# Nanobody substitutions against a ubiquitin-like domain

The target is a ubiquitin-like domain-containing protein from Eubacteriales: MILVDVYIPAVDQTYDFRLEESCCPDVITGEICEMAEQKEQMIPGKKEQLLLFDASTGRMLLRDRTLTENGVADGHLLIMV

The starting nanobody is: QVQLVESGGGVVQTGDSLMLSCTVSGHISSVLVMGWFRQTPRKQREFVAAIFRVIGQTIYGNSVKGRFTVSRDNAKNMVYLRMNSLKPEDTAVYFCAVVLELGEDLGLPEDYDYWGQGTQVTVSS

Structure prediction before any mutation:
């Protein structure tokens, strides 16, 4: 489990998540969209093609790599675009 | 449209400090990241530092980490680069640049959408 913050510009909100290190970005964006829809009654992005950007490292997460393989660690700030 | 104007460059001595400023104007609300690059003759632009406009997160190039500090003043639409412990190797033209749409890597010049004209910093030994 790693603890990250995720900023979603479309709703201008930041949420805390505890994420499994072995997860890939596509799983995570799906879960974030579902949570944001429930809280904000809006879909953050337009489709399942939302991406995660790690603001702590300055790099977009690669879809075919896990969070750990992308270099995501505790306390990182991610941006879903 | 976004316009960028750097200032604050000059000639200083090894060990000195210097602060660069960049004024950002135009469609500022579209700007996600404000960054600094530098270039010496015959070399590609090197990433120096960047700051996210809204959330304030910073990122530094390895050669300047611990010596340089990037900051912003959103009320004045300014981004700054404070350079401490300057070395002759820091001699370069320094460019301000901005990102409107996030690409693959903020360290890559091709991921930046608008650029300033640059300001020269020369560090004498």
């Amino acid at each position: 489990m790693i603890l990250v913050d995720v900023y979603i510009p479309a709703v201008d909100q930041t949420y805390d998540f505890r994420l499994e290190e072995s997860c890939c970005p596509d799983v995570i964006t799906g879960e974030i969209c579902e949570m944001a829809e429930q809280k904000e009654q809006m879909i953050p992005g337009k489709k399942e093609q939302l991406l995660l950007f790690d603001a702590s490292t300055g790099r977009m997460l690669l879809r075919d790599r896990t969070l750990t393989e992308n270099g995501v660690a505790d306390g990182h700030l991610l941006i879903m675009v | 449209q976004v316009q960028l104007v750097e200032s604050g460059g000059g000639v200083v001595q090894t060990g000195d400090s210097l602060m660069l400023s960049c004024t950002v104007s135009g469609h500022i609300s579209s700007v996600l990241v404000m960054g600094w690059f530098r270039q010496t003759p015959r070399k590609q632009r090197e990433f120096v530092a960047a700051i996210f406009r809204v959330i304030g997160q910073t990122i530094y190039g390895n050669s300047v980490k611990g010596r340089f500090t990037v900051s912003r003043d959103n009320a004045k639409n300014m981004v700054y680069l404070r350079m401490n412990s300057l070395k002759p190797e820091d001699t370069a033209v320094y460019f301000c640049a901005v990102v409107l749409e996030l690409g693959e890597d903020l360290g890559l010049p091709e991921d930046y959408d608008y650029w300033g004209q640059g300001t020269q910093v020369t560090v004498s030994s």

The site includes the target's strand residues Tyr7, Phe53, Leu77 and Ile79, and its stretch from Ala55 to Met60. The nanobody meets it mainly through the CDR2 and CDR3 loops. Numbering is sequential along each chain. All structures and binding effects here are computed; none is measured.

## Around target Phe53 and Ala55

Problem: Classify the predicted effect of I59H with D105L on affinity: enhancing, neutral or detrimental?

Solution: Strongly detrimental. Binder Ile59 (CDR2) packs on target Ala55, and binder Asp105 (CDR3) on target Arg59. The variant, which makes the first more polar and strips the second of its charge, has no reliable pose. Neither substitution can be blamed alone.

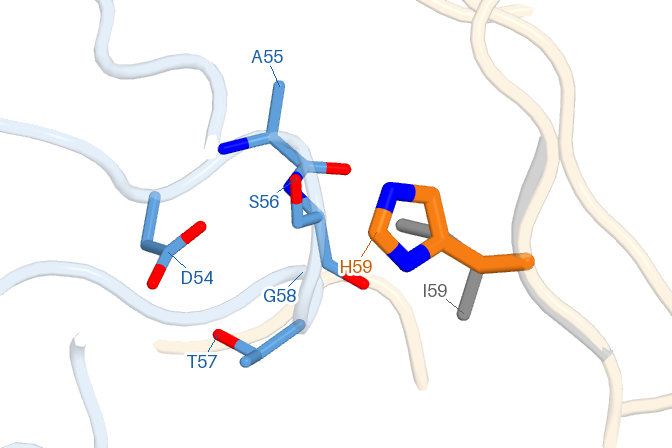
I59H laid onto the earlier pose near target Ala55 to Gly58, with the old side chain gray, the new one orange and target residues blue. These views use one predicted model apiece and draw its polar contacts as dashes; the text follows the consensus of the predictions, so the two can differ.

Problem: Is the L102V variant predicted to bind more strongly or more weakly than the best design so far?

Solution: Much more weakly. Binder Leu102 in CDR3 rests against target Phe53. Valine is also hydrophobic but probably too short to reach the ring, and no convincing complex emerges.

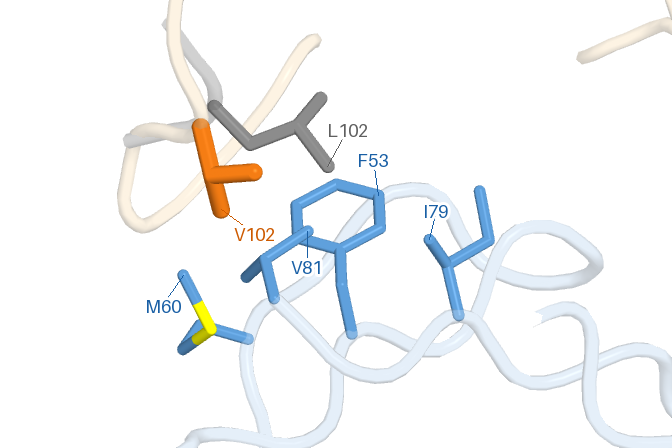
L102V laid onto the earlier pose near target Phe53, Met60, Ile79 and Val81.

Problem: Does F52P improve predicted recognition of the target?

Solution: No, it worsens sharply. Binder Phe52 in CDR2 covers target Phe53, Ala55 and Ile79. Proline removes that broad ring and constrains the backbone, either of which could explain why the pose becomes uncertain.

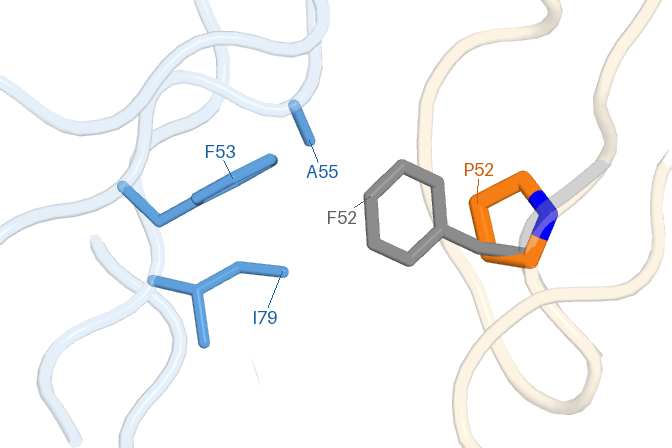
F52P laid onto the earlier pose near target Phe53, Ala55 and Ile79.

## Along target Ala55 to Gly58

Problem: Which way does predicted binding move with Q57K?

Solution: It stays about level. Binder Gln57 in CDR2 touches target Ala55 and Leu77, whereas lysine touches Ala55 and Ser56. One flexible polar chain seems able to replace another here. Glutamine stays.

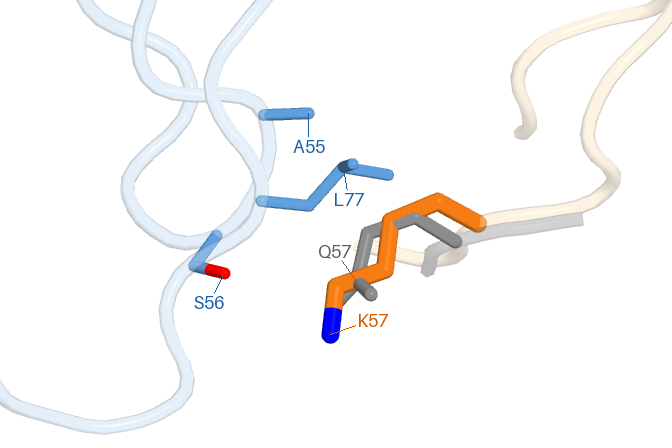
Q57K beside target Ala55, Ser56 and Leu77.

Problem: Is L106Q expected to enhance affinity, harm it or leave it alone?

Solution: It is predicted to do great harm. Binder Leu106 in CDR3 packs on target Phe53 and Gly58 and shares a backbone hydrogen bond with Gly58. Glutamine's polar amide probably suits this nonpolar spot poorly, and the variant cannot be placed reliably.

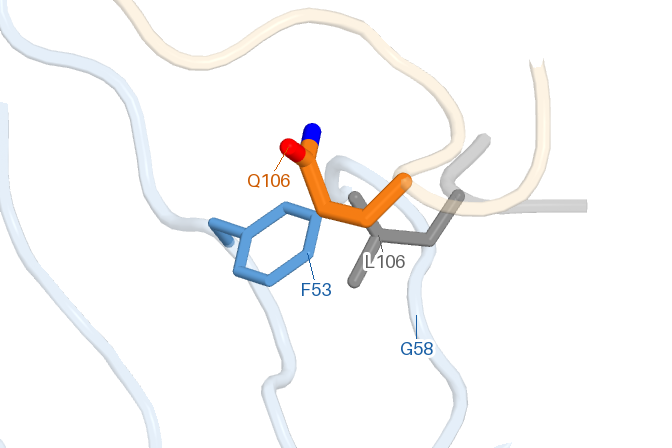
L106Q beside target Phe53 and Gly58.

Problem: Which describes I59L in the model, a stronger binder or a weaker one?

Solution: A stronger binder. Isoleucine touches target Ala55, while leucine lies against target Thr57 and Gly58. The two are the same size, so branching farther from the backbone may give the better fit. I59L is carried forward.

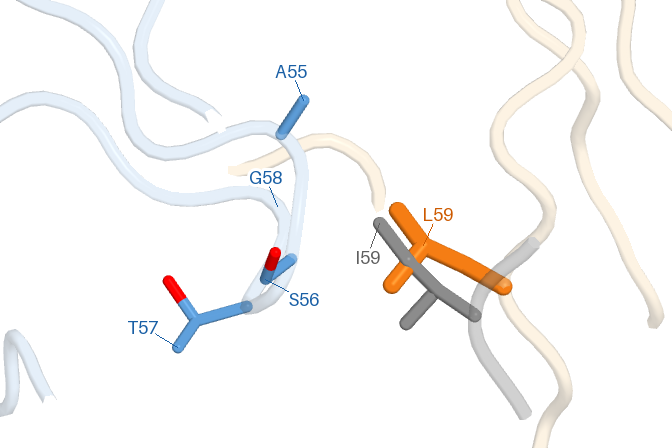
I59L beside target Ala55, Ser56, Thr57 and Gly58.

## CDR2 and the target's strands

Problem: Does F52D confer better recognition in the model?

Solution: No, predicted recognition is far poorer, with no dependable pose. Aspartate replaces the ring covering target Phe53, Ala55 and Ile79 with a short charged group, likely costly to bury against that hydrophobic surface.

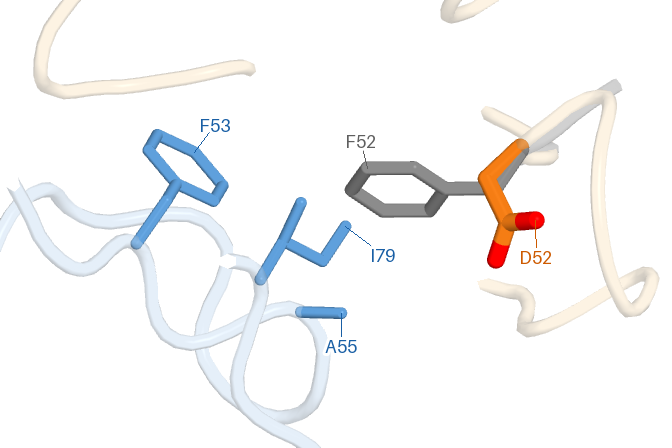
F52D laid onto the earlier pose near target Phe53, Ala55 and Ile79.

Problem: In which direction do I55M and E104V together move predicted binding?

Solution: Steeply downward. Binder Ile55 (CDR2) packs on target Tyr7, Leu77 and Ile79, and binder Glu104 (CDR3) pairs its backbone with target Met60. The variant has no clear pose. Methionine's length or valine's branching near the backbone could be responsible.

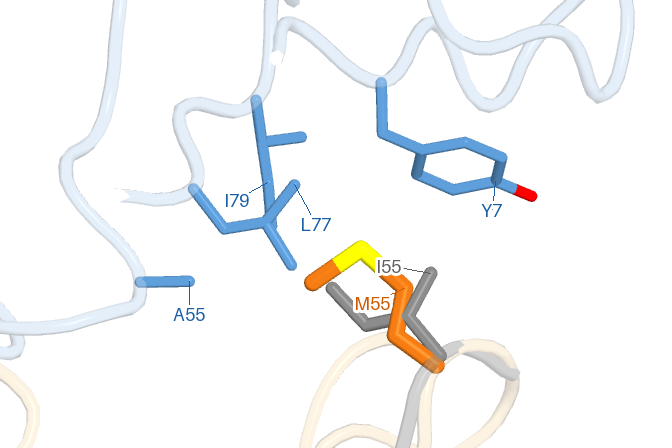
I55M laid onto the earlier pose near target Tyr7, Ala55, Leu77 and Ile79.

Problem: How should the predicted effect of F52L on affinity be classified?

Solution: Detrimental. Leucine keeps target Ala55 and Ile79 but loses Phe53. Binder Leu102 gains target Ile79, while binder Ile55 loses it and binder Leu59 loses target Gly58. Hydrophobicity seems to preserve the pose, but spanning the patch apparently takes the larger ring.

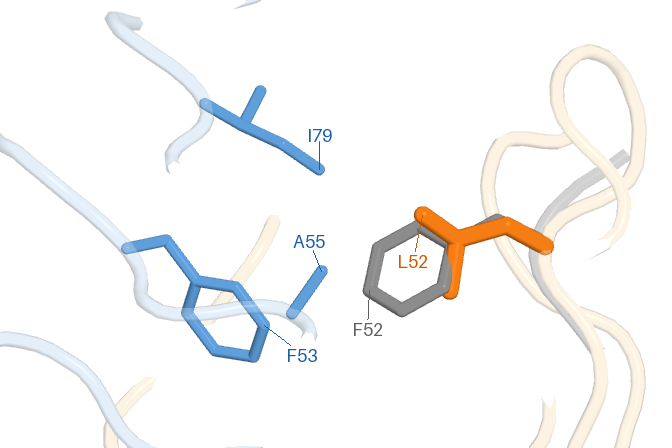
F52L beside target Phe53, Ala55 and Ile79.

Problem: Compared with the best design so far, is Q57W a stronger or weaker predicted binder?

Solution: A far weaker one. Binder Gln57 now touches only target Ala55, and with tryptophan no trustworthy pose appears. A position that accepts slender lysine may lack room for a rigid double ring.

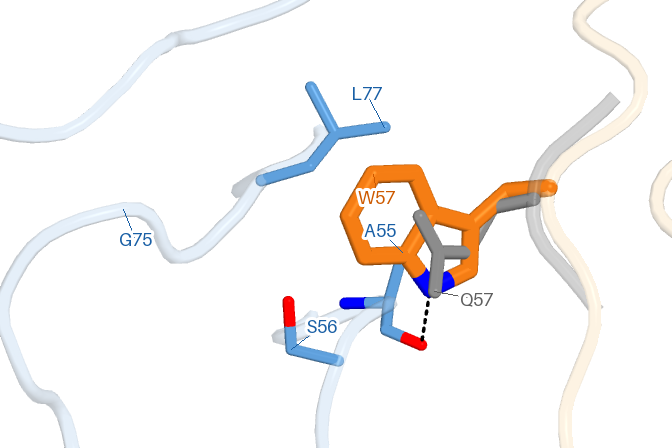
Q57W beside target Ala55, Ser56, Gly75 and Leu77.

Problem: Is V54Y expected to improve recognition?

Solution: No, predicted recognition drops greatly. Binder Val54 in CDR2 only grazes target Tyr7 and Asp12. With tyrosine the nanobody docks differently: the new residue packs on target Glu20, Cys23, Val27 and Glu31, and hydrogen-bonds to Glu20 and Glu31. Its bulk may not fit the original arrangement, and the new contacts do not compensate.

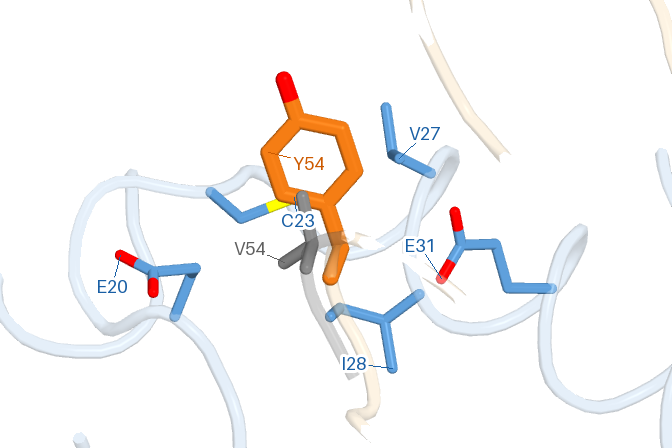
V54Y near target Glu20, Cys23, Val27 and Glu31, with the old binder laid onto the new pose.

Problem: Where does computed binding go with Q57M and L59I?

Solution: Downward. Methionine adds target Leu77 to the Ala55 contact, but the restored isoleucine loses leucine's packing on target Thr57 and Gly58. Binder Ile55 also loses target Ile79. This agrees with the earlier preference for leucine, though methionine's own effect is unresolved.

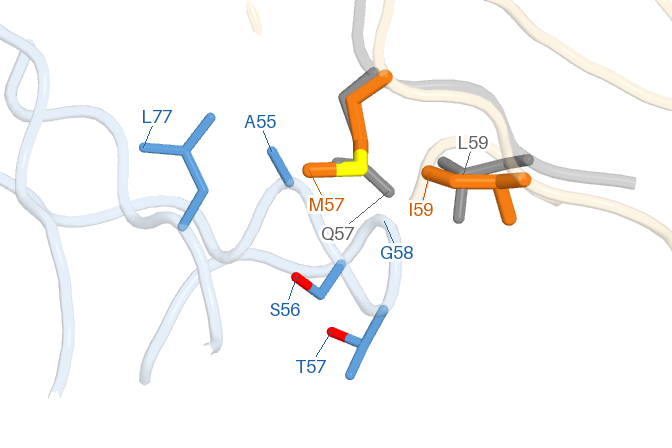
Q57M and L59I beside target Ala55 to Gly58 and Leu77.

## CDR3 and the neighbouring loops

Problem: Classify E104A by its predicted effect: enhancing, neutral or detrimental?

Solution: Severely detrimental, with no settled pose. Binder Glu104 bonds to target Met60 through its backbone, which alanine could also do, so the contacts do not explain the loss.

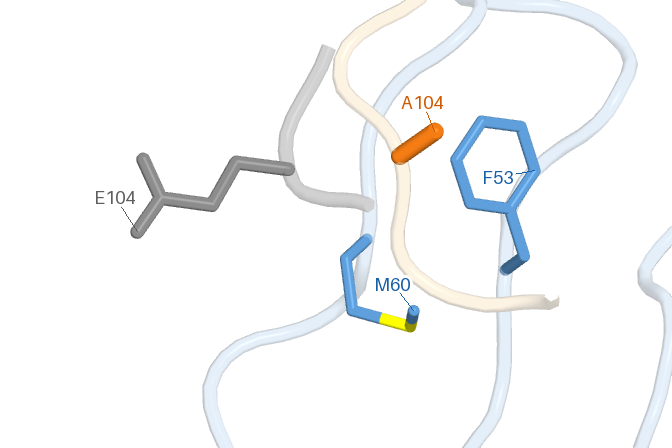
E104A laid onto the earlier pose near target Phe53 and Met60.

Problem: Do G103Q and G107R together give a stronger or a weaker predicted binder?

Solution: A stronger one. In CDR3, Gln103 merely brushes target Phe53 and Met60, as glycine does. Arg107 hydrogen-bonds to the backbone of target Thr57, where glycine has no steady contact, and binder Leu102 gains target Ile79. The new bond or a stiffer loop may help, but credit belongs to the pair. Both are kept.

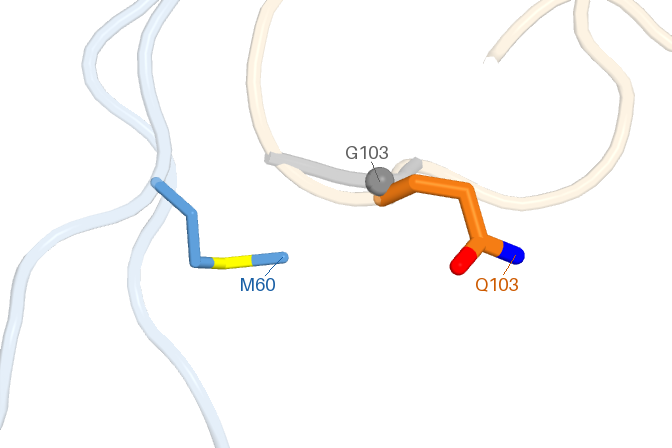
G103Q beside target Met60.

Problem: Does L32F with D105E improve modelled recognition?

Solution: No, it is predicted to worsen greatly. Binder Leu32 in CDR1 packs on target Pro9, and binder Asp105 on target Arg59. Both replacements keep their chemical class but grow, so crowding at either could account for the lack of a firm pose.

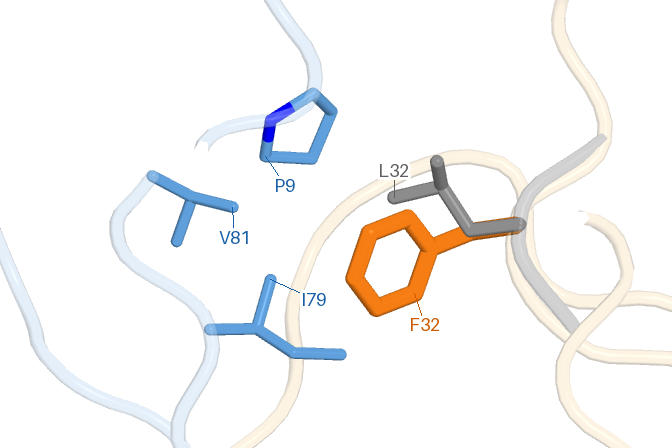
L32F laid onto the earlier pose near target Pro9, Ile79 and Val81.

Problem: Which direction does predicted binding take with I55V?

Solution: Upward. Valine keeps target Tyr7 and Leu77 and gives up Ile79, while binder Val54 now packs on Tyr7. Removing one carbon may let this part of CDR2 settle closer. I55V joins the best design so far.

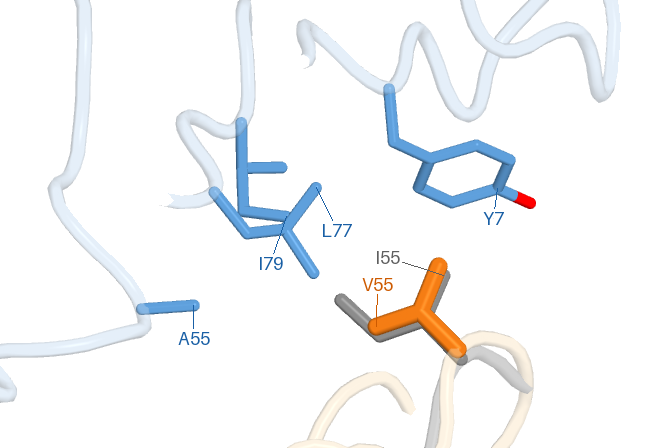
I55V beside target Tyr7, Ala55, Leu77 and Ile79.

Problem: Is the computed effect of L106F on affinity enhancing, neutral or detrimental?

Solution: Strongly detrimental, leaving the pose in doubt. Binder Leu106 fits against target Phe53 and Gly58 while pairing backbones with Gly58. Since both glutamine and phenylalanine fare badly, the position probably needs leucine's shape as well as its hydrophobicity.

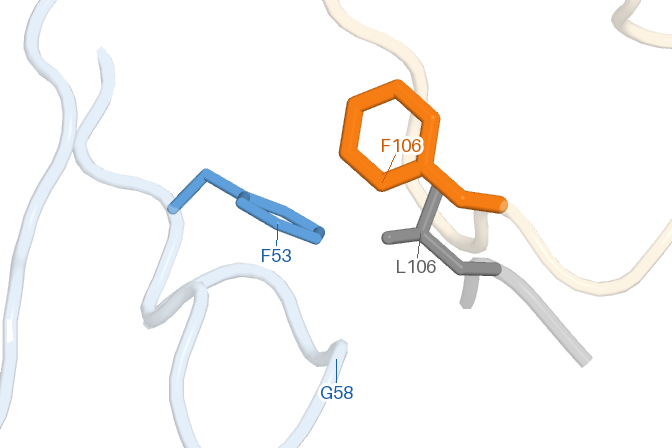
L106F beside target Phe53 and Gly58.

Problem: Is the variant with D105T and L106Q predicted to be a stronger binder or a weaker one?

Solution: A much weaker one, without a credible pose. It alters the residues facing target Arg59, Phe53 and Gly58. L106Q is already very damaging alone, so little can be learned about threonine.

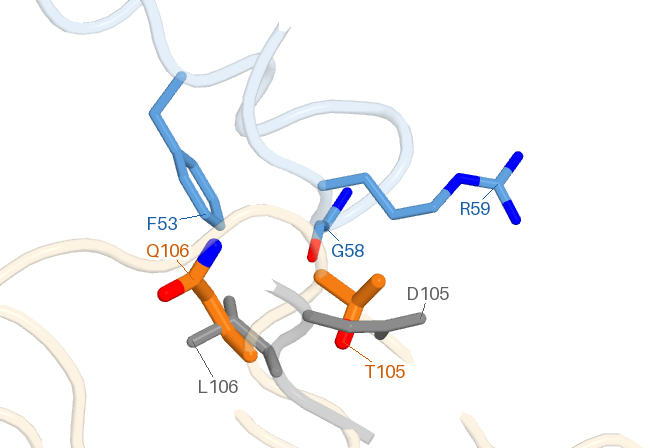
D105T and L106Q laid onto the earlier pose near target Phe53, Gly58 and Arg59.

Problem: Does E104L confer improved predicted recognition?

Solution: No; it is essentially unchanged. Leucine keeps the backbone hydrogen bond to target Met60, so the negative charge appears dispensable. Side-chain length may matter, given the alanine result, although that comes from an earlier design. Glutamate stays.

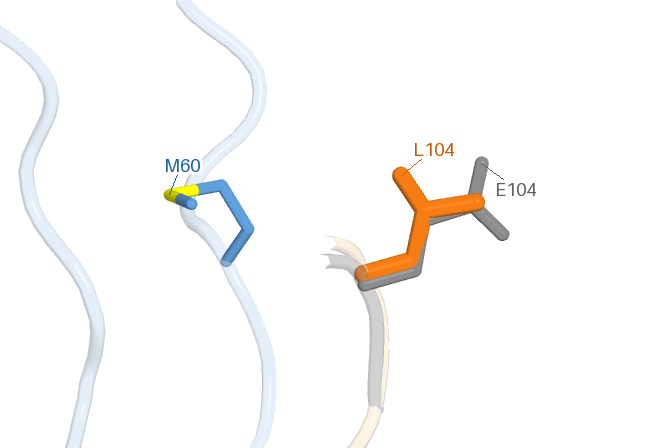
E104L beside target Met60.

## The whole interface

The best design overall carries I55V, I59L, G103Q and G107R, has a confidently modelled interface, and is predicted to bind far better than the start: QVQLVESGGGVVQTGDSLMLSCTVSGHISSVLVMGWFRQTPRKQREFVAAIFRVVGQTLYGNSVKGRFTVSRDNAKNMVYLRMNSLKPEDTAVYFCAVVLELQEDLRLPEDYDYWGQGTQVTVSS

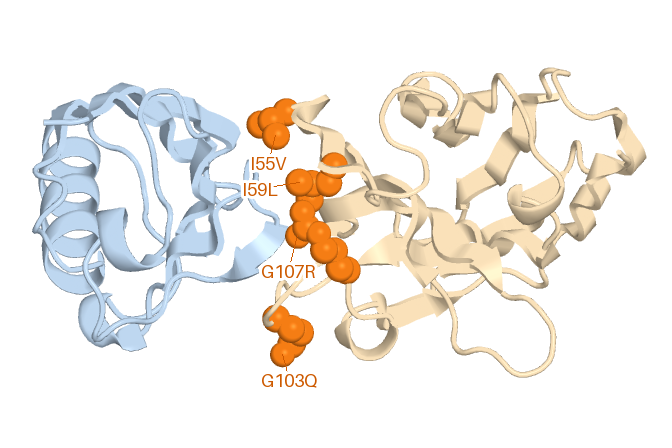
The final complex, with the target pale blue, the binder pale orange and the changed side chains as orange spheres.

The predictions favor closely fitted hydrophobic cover for target Phe53 and Ile79, supplied by phenylalanine at binder position 52 and leucines at 102 and 106. They prefer compact valines at binder positions 54 and 55 against target Tyr7 and Leu77, and leucine at 59 against target Thr57 and Gly58.

The favored CDR3 pairs its backbone with target Met60 and Gly58, and carries Gln103 together with Arg107, which bonds to target Thr57. Binder position 104 accepts glutamate or leucine, and 57 glutamine or lysine. Binder Leu32 and Asp105 are only changed in pairs, so their individual needs remain open.

The predictions argue against shrinking binder positions 52, 102 or 104, placing polar groups at 52 or 106, and putting aromatic rings at 54, 57 or 106.